Designing a minibinder against a winged helix-turn-helix domain

How does a small helical protein grip a surface that offers so few large side chains? That was the problem posed by this site, on a winged helix-turn-helix domain-containing protein from Rhodospirillum rubrum. It combined a helical patch of alanines, a threonine and a tryptophan with a glycine-containing loop and a nearby arginine.

The target sequence was: MIPSARPPAGAGAQSQEDLILDHLESGRALNAAQAWTLYDCQRLAARIHTLRARGYRIDTRRQGGSALYQLDDYLADARATAGPCLGDP

The starting binder, 93 residues long, was: QSKKEKIQIFRKQLKNFLDDELDELIKDVEEEYADKSKKERKKILLKYMKEMQKMIEIIFDEYASKKGKDFAKAAKDVINSILKEKYKYVENN

Structure prediction before any mutation:
């Protein structure tokens, strides 16, 4: 019997980076503690760096001393409502 | 045994996680508030560290408690230990 019975969470089906991207693309912000406790990702800043290198526009702001990441498209409700038909806020 | 090893791994992982988060916070405050006095930057940093500690304690207490009382105790011990070390560093620098 194979001694490793635990299915690997990142066995190519969905990486931690994919889970983090899905979170951000839902419009939600994410901090490092959430990334670990929700997605088992302990190095969020490294994943954000990789996502930025892939062309994702990710803003960083502060949430009670922690870095908070959010896709630029979802910054503030004004930016989320500033669609292609709207002028400047 | 296996549980004891898992708890030791969790403690090390949490320590490394917090060390990275706190070092990043220190760097960010030094850069973003470079135009402030050292004394003012220290006050800002200590305020953010206390806020981060409160949030981290809540999140990891819930997370670790789902794994068991031993994990919850380990999380509390590691958080207190690393923050005490970093508060001492900030007070002395």
């Amino acid at each position: 019997m194979i001694p490793s019975a635990r299915p690997p969470a990142g066995a190519g089906a969905q990486s931690q980076e994919d889970l983090i991207l899905d979170h951000l693309e839902s419009g939600r912000a994410l901090n490092a503690a959430q990334a670990w406790t929700l997605y088992d990702c302990q190095r969020l800043a490294a994943r954000i760096h990789t996502l930025r290198a892939r062309g994702y526009r990710i803003d960083t702001r502060r949430q009670g001393g922690s870095a908070l990441y959010q896709l630029d498209d979802y910054l503030a409700d004004a930016r989320a409502t500033a669609g292609p038909c709207l002028g400047d806020p | 045994q296996s549980k004891k090893e898992k708890i030791q791994i969790f403690r090390k992982q949490l320590k490394n996680f917090l060390d990275d988060e706190l070092d990043e916070l220190i760097k960010d405050v030094e850069e973003e508030y470079a135009d402030k006095s050292k004394k003012e930057r220290k006050k800002i940093l200590l305020k953010y560290m206390k806020e981060m500690q409160k949030m981290i304690e809540i999140i990891f207490d819930e997370y670790a408690s789902k794994k068991g009382k031993d994990f919850a105790k380990a999380a509390k011990d590691v958080i207190n230990s690393i923050l005490k070390e970093k508060y001492k560093y900030v007070e002395n620098n």

The structures and binding effects described here, however plausible, were computed and never measured. Each mutant was built on the current lead, initially the starting design, and compared with it.

Adding L25F to the binder's first helix was predicted to make binding weaker. Leucine had rested against the target's Gly65, and phenylalanine did the same. The contacts offered no explanation, though a rigid ring may have fitted less comfortably against the loop backbone.

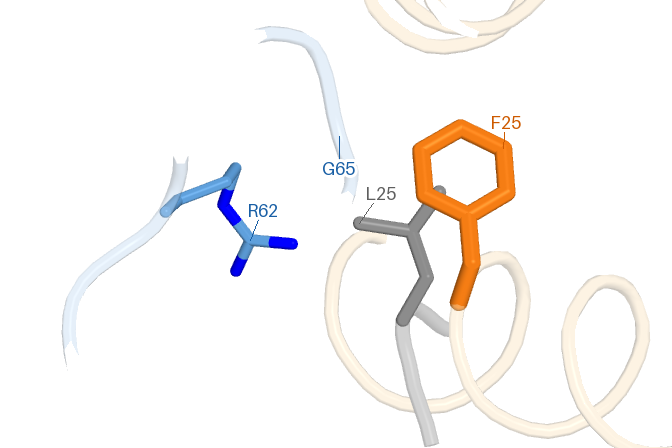
The L25F substitution near target Arg62 and Gly65, with the old side chain gray, the new one orange and target residues blue. Dashes in these pictures mark polar contacts in a single prediction; some don't hold up in repeat predictions, and the text doesn't count them.

With E32D and E51R introduced, the predicted affinity for the target fell. Binder Glu32 had formed a salt bridge with target Arg62, which the shorter aspartate apparently could not reach. In the second helix, Arg51 only grazed target Gly64, where glutamate had packed, and binder Tyr48 also lost touch with Arg62. Either substitution could have been responsible.

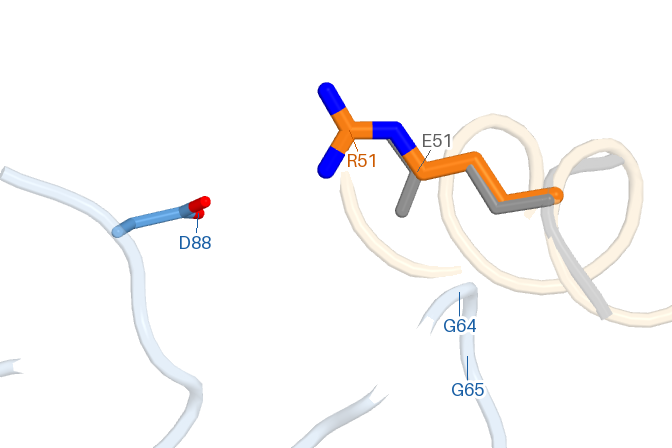
E51R near target Gly64, Gly65 and Asp88, with the old binder superimposed on the new pose.

L14K in the binder was expected to lower affinity sharply. Leu14, in the first helix, had lain against target Trp36, and with lysine there no reliable complex emerged. Burying a charge in that nonpolar contact was probably too costly.

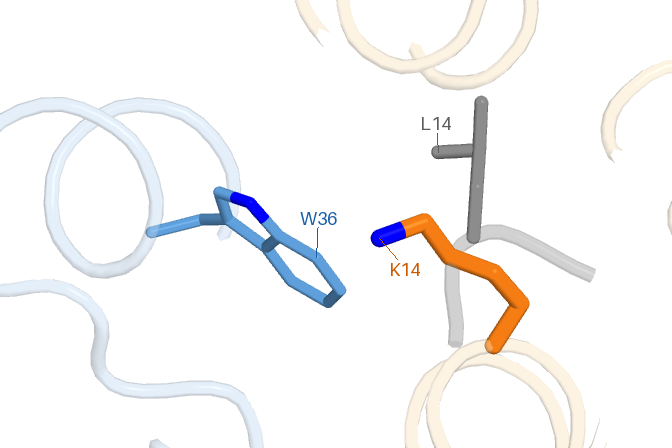
The L14K substitution beside target Trp36.

In the mutant combining L25Q and I59S, modelled recognition of the target was far poorer than in the current lead. Leucine had covered target Gly65, while isoleucine, in the second helix, had covered Ala33 and Thr37. The mutant had no trustworthy pose, perhaps because both nonpolar contacts had turned polar at once.

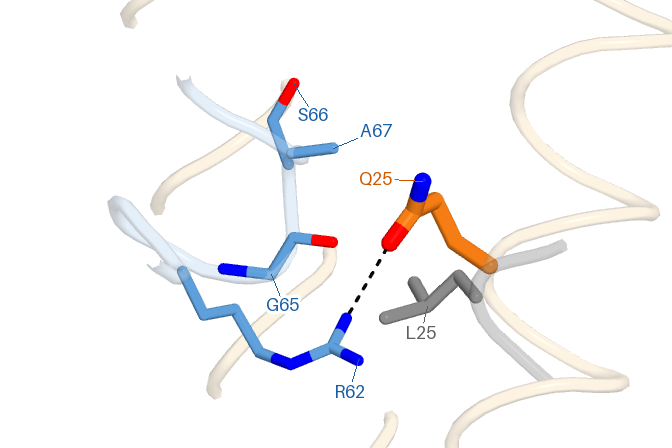
L25Q among target Arg62, Gly65, Ser66 and Ala67.

Adding E21R was predicted to make binding much weaker. Glu21, in the binder's first helix, had only brushed target Ala32, yet with arginine the binder could not be placed with confidence. So faint a contact explained little, although the bulk or positive charge may have been hard to accommodate.

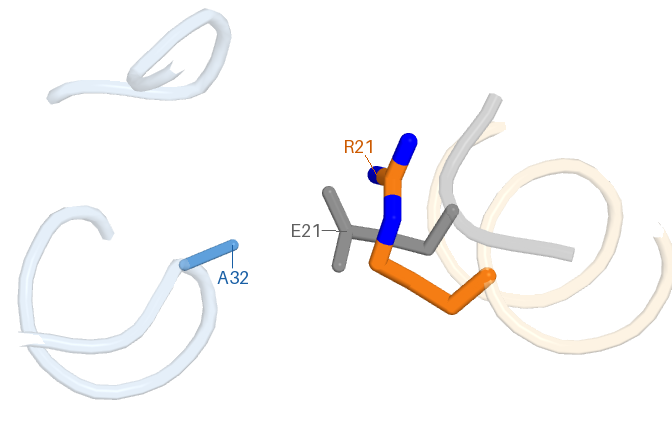
The E21R substitution near target Ala32.

With E21Q introduced, the computed affinity rose, and this mutant became the current lead. Glutamine touched target Ala32 as lightly as glutamate had, while binder Met55 gained a contact with target Asn31. One reading was that this partly enclosed position preferred a neutral side chain of glutamate's size to either charge.

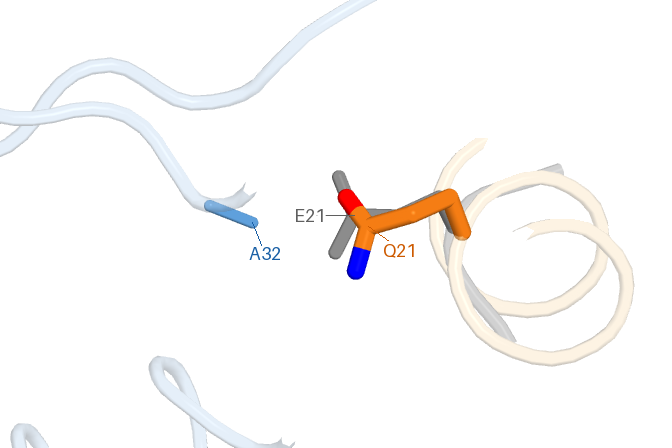
The E21Q substitution near target Ala32.

F10E was expected to reduce affinity greatly. Phe10, in the binder's first helix, had packed against target Trp36, whereas glutamate found no lasting partner. Binder Glu32 also lost its salt bridge to target Arg62, and Met55 left target Asn31 and Ser66. Removing the aromatic contact seemed to unsettle the whole interface.

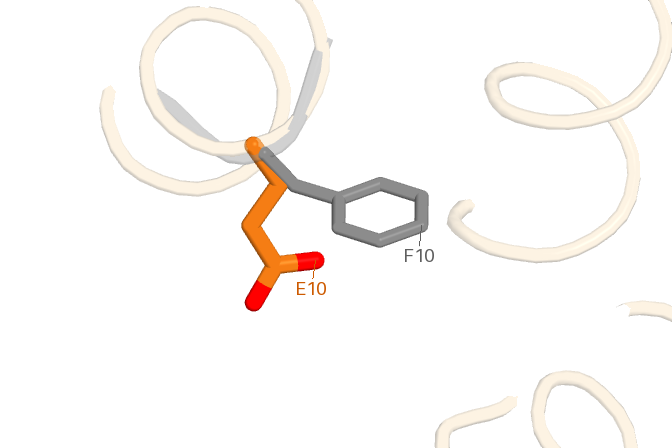
F10E, with the old binder superimposed on the new pose and no target residue near enough to draw.

In the mutant carrying F17Y and Y48S, predicted recognition was much poorer than in the current lead. Phe17, in the first helix, had spanned target Ala32, Ala33 and Trp36, and Tyr48, in the second, had lain across Arg62, Gly64 and Gly65. No dependable pose remained. A buried hydroxyl at 17 or a gap at 48 might each have been to blame.

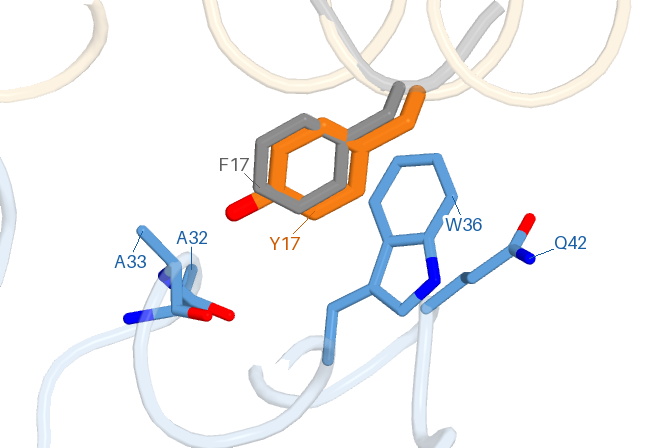
F17Y among target Ala32, Ala33, Trp36 and Gln42.

Adding M55F and Y63N to the second helix was predicted to make binding far weaker. Methionine had reached target Asn31, Gln63 and Ser66, but phenylalanine kept only Asn31. Asparagine scarcely met target Thr37, which tyrosine had covered, and binder Phe60 came away from target Ala33. Packing thus thinned along the helix, although the two effects could not be separated.

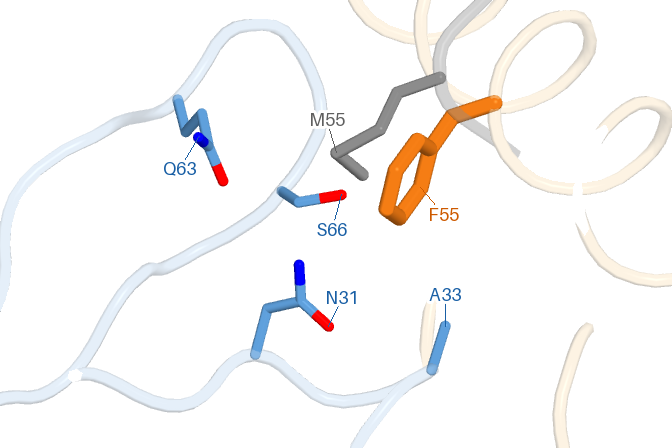
M55F among target Asn31, Ala33, Gln63 and Ser66.

With F17R introduced, the predicted affinity fell steeply. The ring that had covered target Ala32, Ala33 and Trp36 gave way to a charged chain, and no credible complex was found. This substitution came alone, so it pointed directly to a need for nonpolar character at binder position 17.

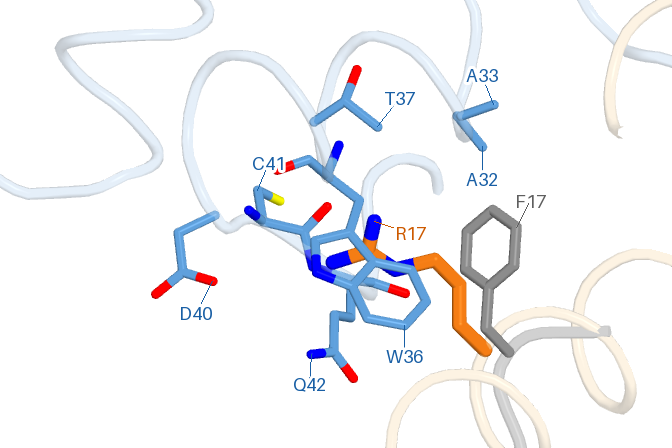
F17R near target Ala32, Ala33, Trp36 and Gln42, with the mutant superimposed on the earlier design's pose.

E24Y was expected to leave affinity about the same, and the current lead was kept. Glu24, in the binder's first helix, had skimmed target Ala45 and Tyr69. Tyrosine settled onto Ala45, but binder Met55 lost target Ser66. The new contact may have been offset, or simply too peripheral to matter.

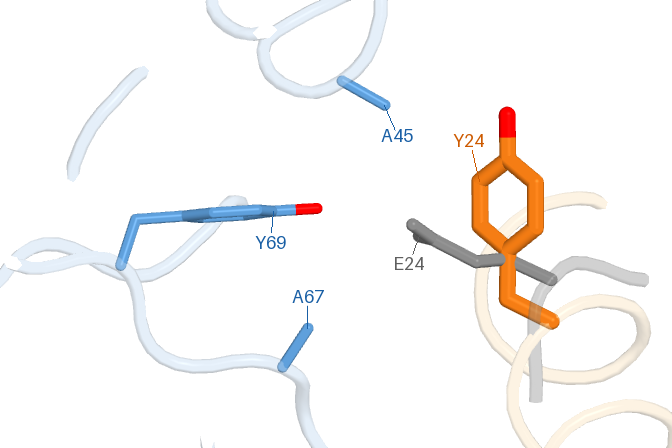
E24Y near target Ala45, Ala67 and Tyr69.

In the mutant with L14Q and E24P, modelled recognition was far poorer than in the current lead. Glutamine hardly reached target Trp36, where leucine had packed, while proline sat on Ala45. Binder Asn16 and Asp20 picked up target Arg43, and Asp20 hydrogen-bonded to the backbone of target Leu44. However, binder Phe17 left target Ala33, and binder Glu32 and Tyr48 both left Arg62. The binder appeared to have shifted, through weaker nonpolar packing, a helix distorted by proline, or both.

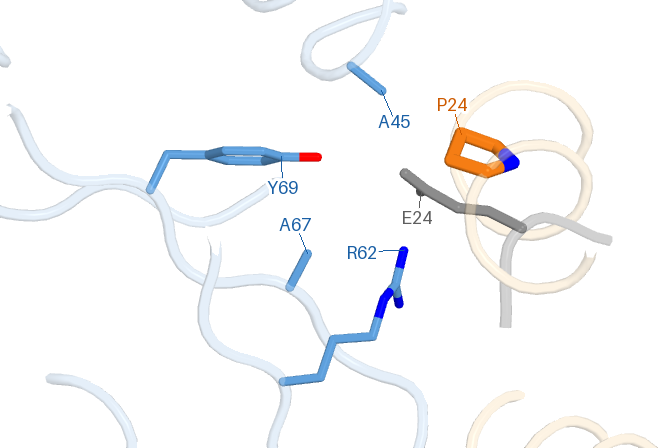
E24P near target Ala45, Arg62, Ala67 and Tyr69.

Adding M55Q and F60M to the second helix was predicted to make binding weaker. Glutamine replaced methionine's packing with hydrogen bonds to target Ser66 and the backbone of Gln63. Met60 kept phenylalanine's contacts with target Trp36 and Thr37 but missed Ala33, and binder Glu32 lost its salt bridge. Hydrogen bonds must pay for the water they displace, and these probably did not make up the losses.

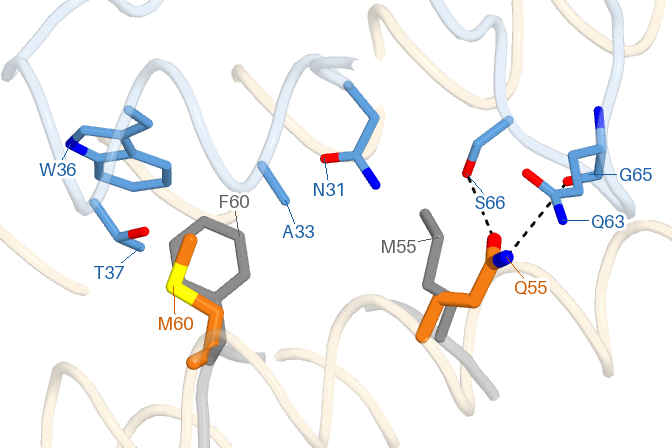
M55Q and F60M near target Asn31, Ala33, Trp36, Thr37, Gln63 and Ser66.

With E51T and F60T introduced, the computed affinity dropped heavily. Thr51 still packed against target Gly64, but Thr60 kept none of phenylalanine's hold on Ala33, Trp36 and Thr37. Binder Asp20 gained a salt bridge to target Arg43, while Glu32 lost its own to Arg62. The missing ring seemed the likelier cause, though it was not tested alone.

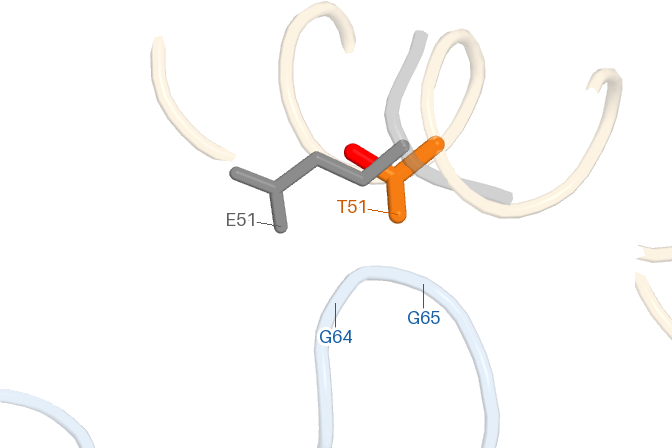
E51T beside target Gly64 and Gly65.

Y48E together with Y87M was expected to raise affinity, and both were carried into the current lead. Tyr48 had lain against target Arg62, Gly64 and Gly65. Glutamate instead formed a salt bridge with Arg62 and a hydrogen bond to the backbone of Gly65, still packing on that glycine. Binder Met52 regained a backbone hydrogen bond to target Gly64, although Asp28 lost its bridge to Arg62 and Met55 left Asn31 and Ser66. Position 87, in the third helix, made no steady target contact with either side chain. A carboxylate plausibly suited both the arginine and the exposed backbone, but a contribution from Met87 through the fold could not be excluded.

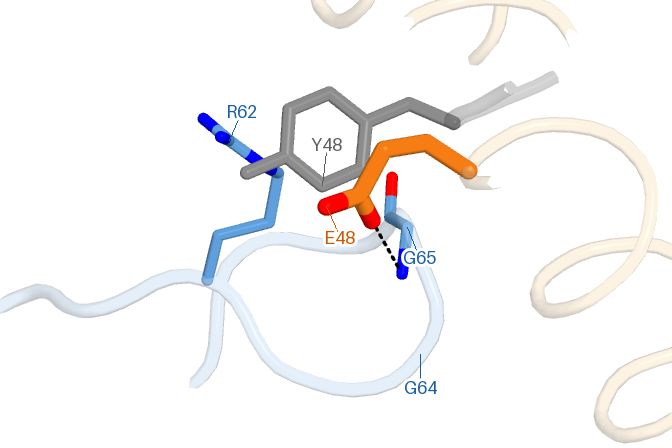
Y48E beside target Arg62, Gly64 and Gly65.

In the mutant with F17M and Q21V, predicted recognition was much poorer than in the current lead. Methionine kept target Trp36 but no longer covered Ala32 and Ala33. Valine, like glutamine, only brushed Ala32 and Ser66, and binder Gln13 gained a hydrogen bond to target Gln42. Uncovering the alanines may have mattered most, but valine's low helix propensity could also have counted.

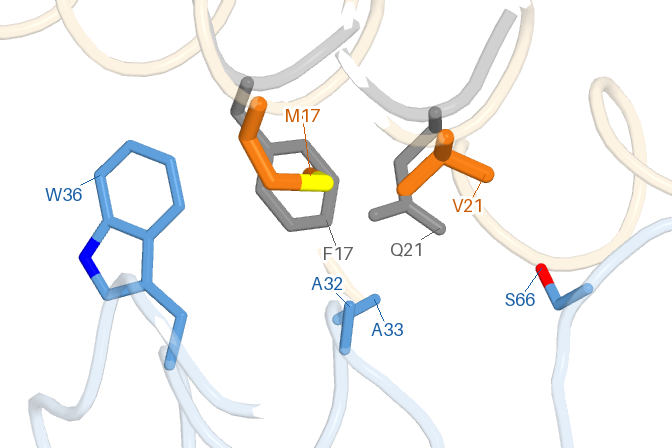
F17M and Q21V near target Ala32, Ala33, Trp36 and Ser66.

The best design overall therefore carried E21Q, Y48E and Y87M. It had a confidently modelled interface and was predicted to bind far better than the starting design.

Its sequence was: QSKKEKIQIFRKQLKNFLDDQLDELIKDVEEEYADKSKKERKKILLKEMKEMQKMIEIIFDEYASKKGKDFAKAAKDVINSILKEKMKYVENN

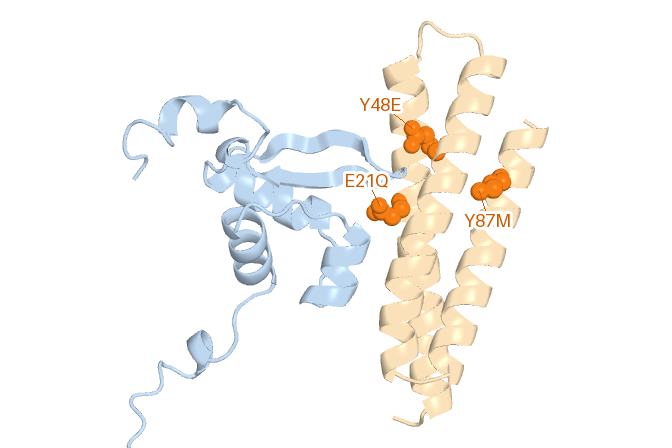
The final complex, with the target pale blue, the binder pale orange and the side chains that differ from the start as orange spheres.

What did this target want from a binder? Over its Ala32, Ala33, Trp36 and Thr37, the predictions favored close nonpolar cover: phenylalanines at binder positions 10, 17 and 60 and leucine at 14, supported by Ile59 and Tyr63. At the target's Arg62 and glycine loop, they favored glutamates at binder positions 32 and 48, leucine at 25, and a backbone hydrogen bond from Met52, although several of these preferences rested on paired substitutions. At binder position 21, neutral glutamine was preferred to either charge tried.

The predictions argued against charged or smaller side chains around the tryptophan, against proline in the first helix, and against trading established packing for new polar contacts at the rim.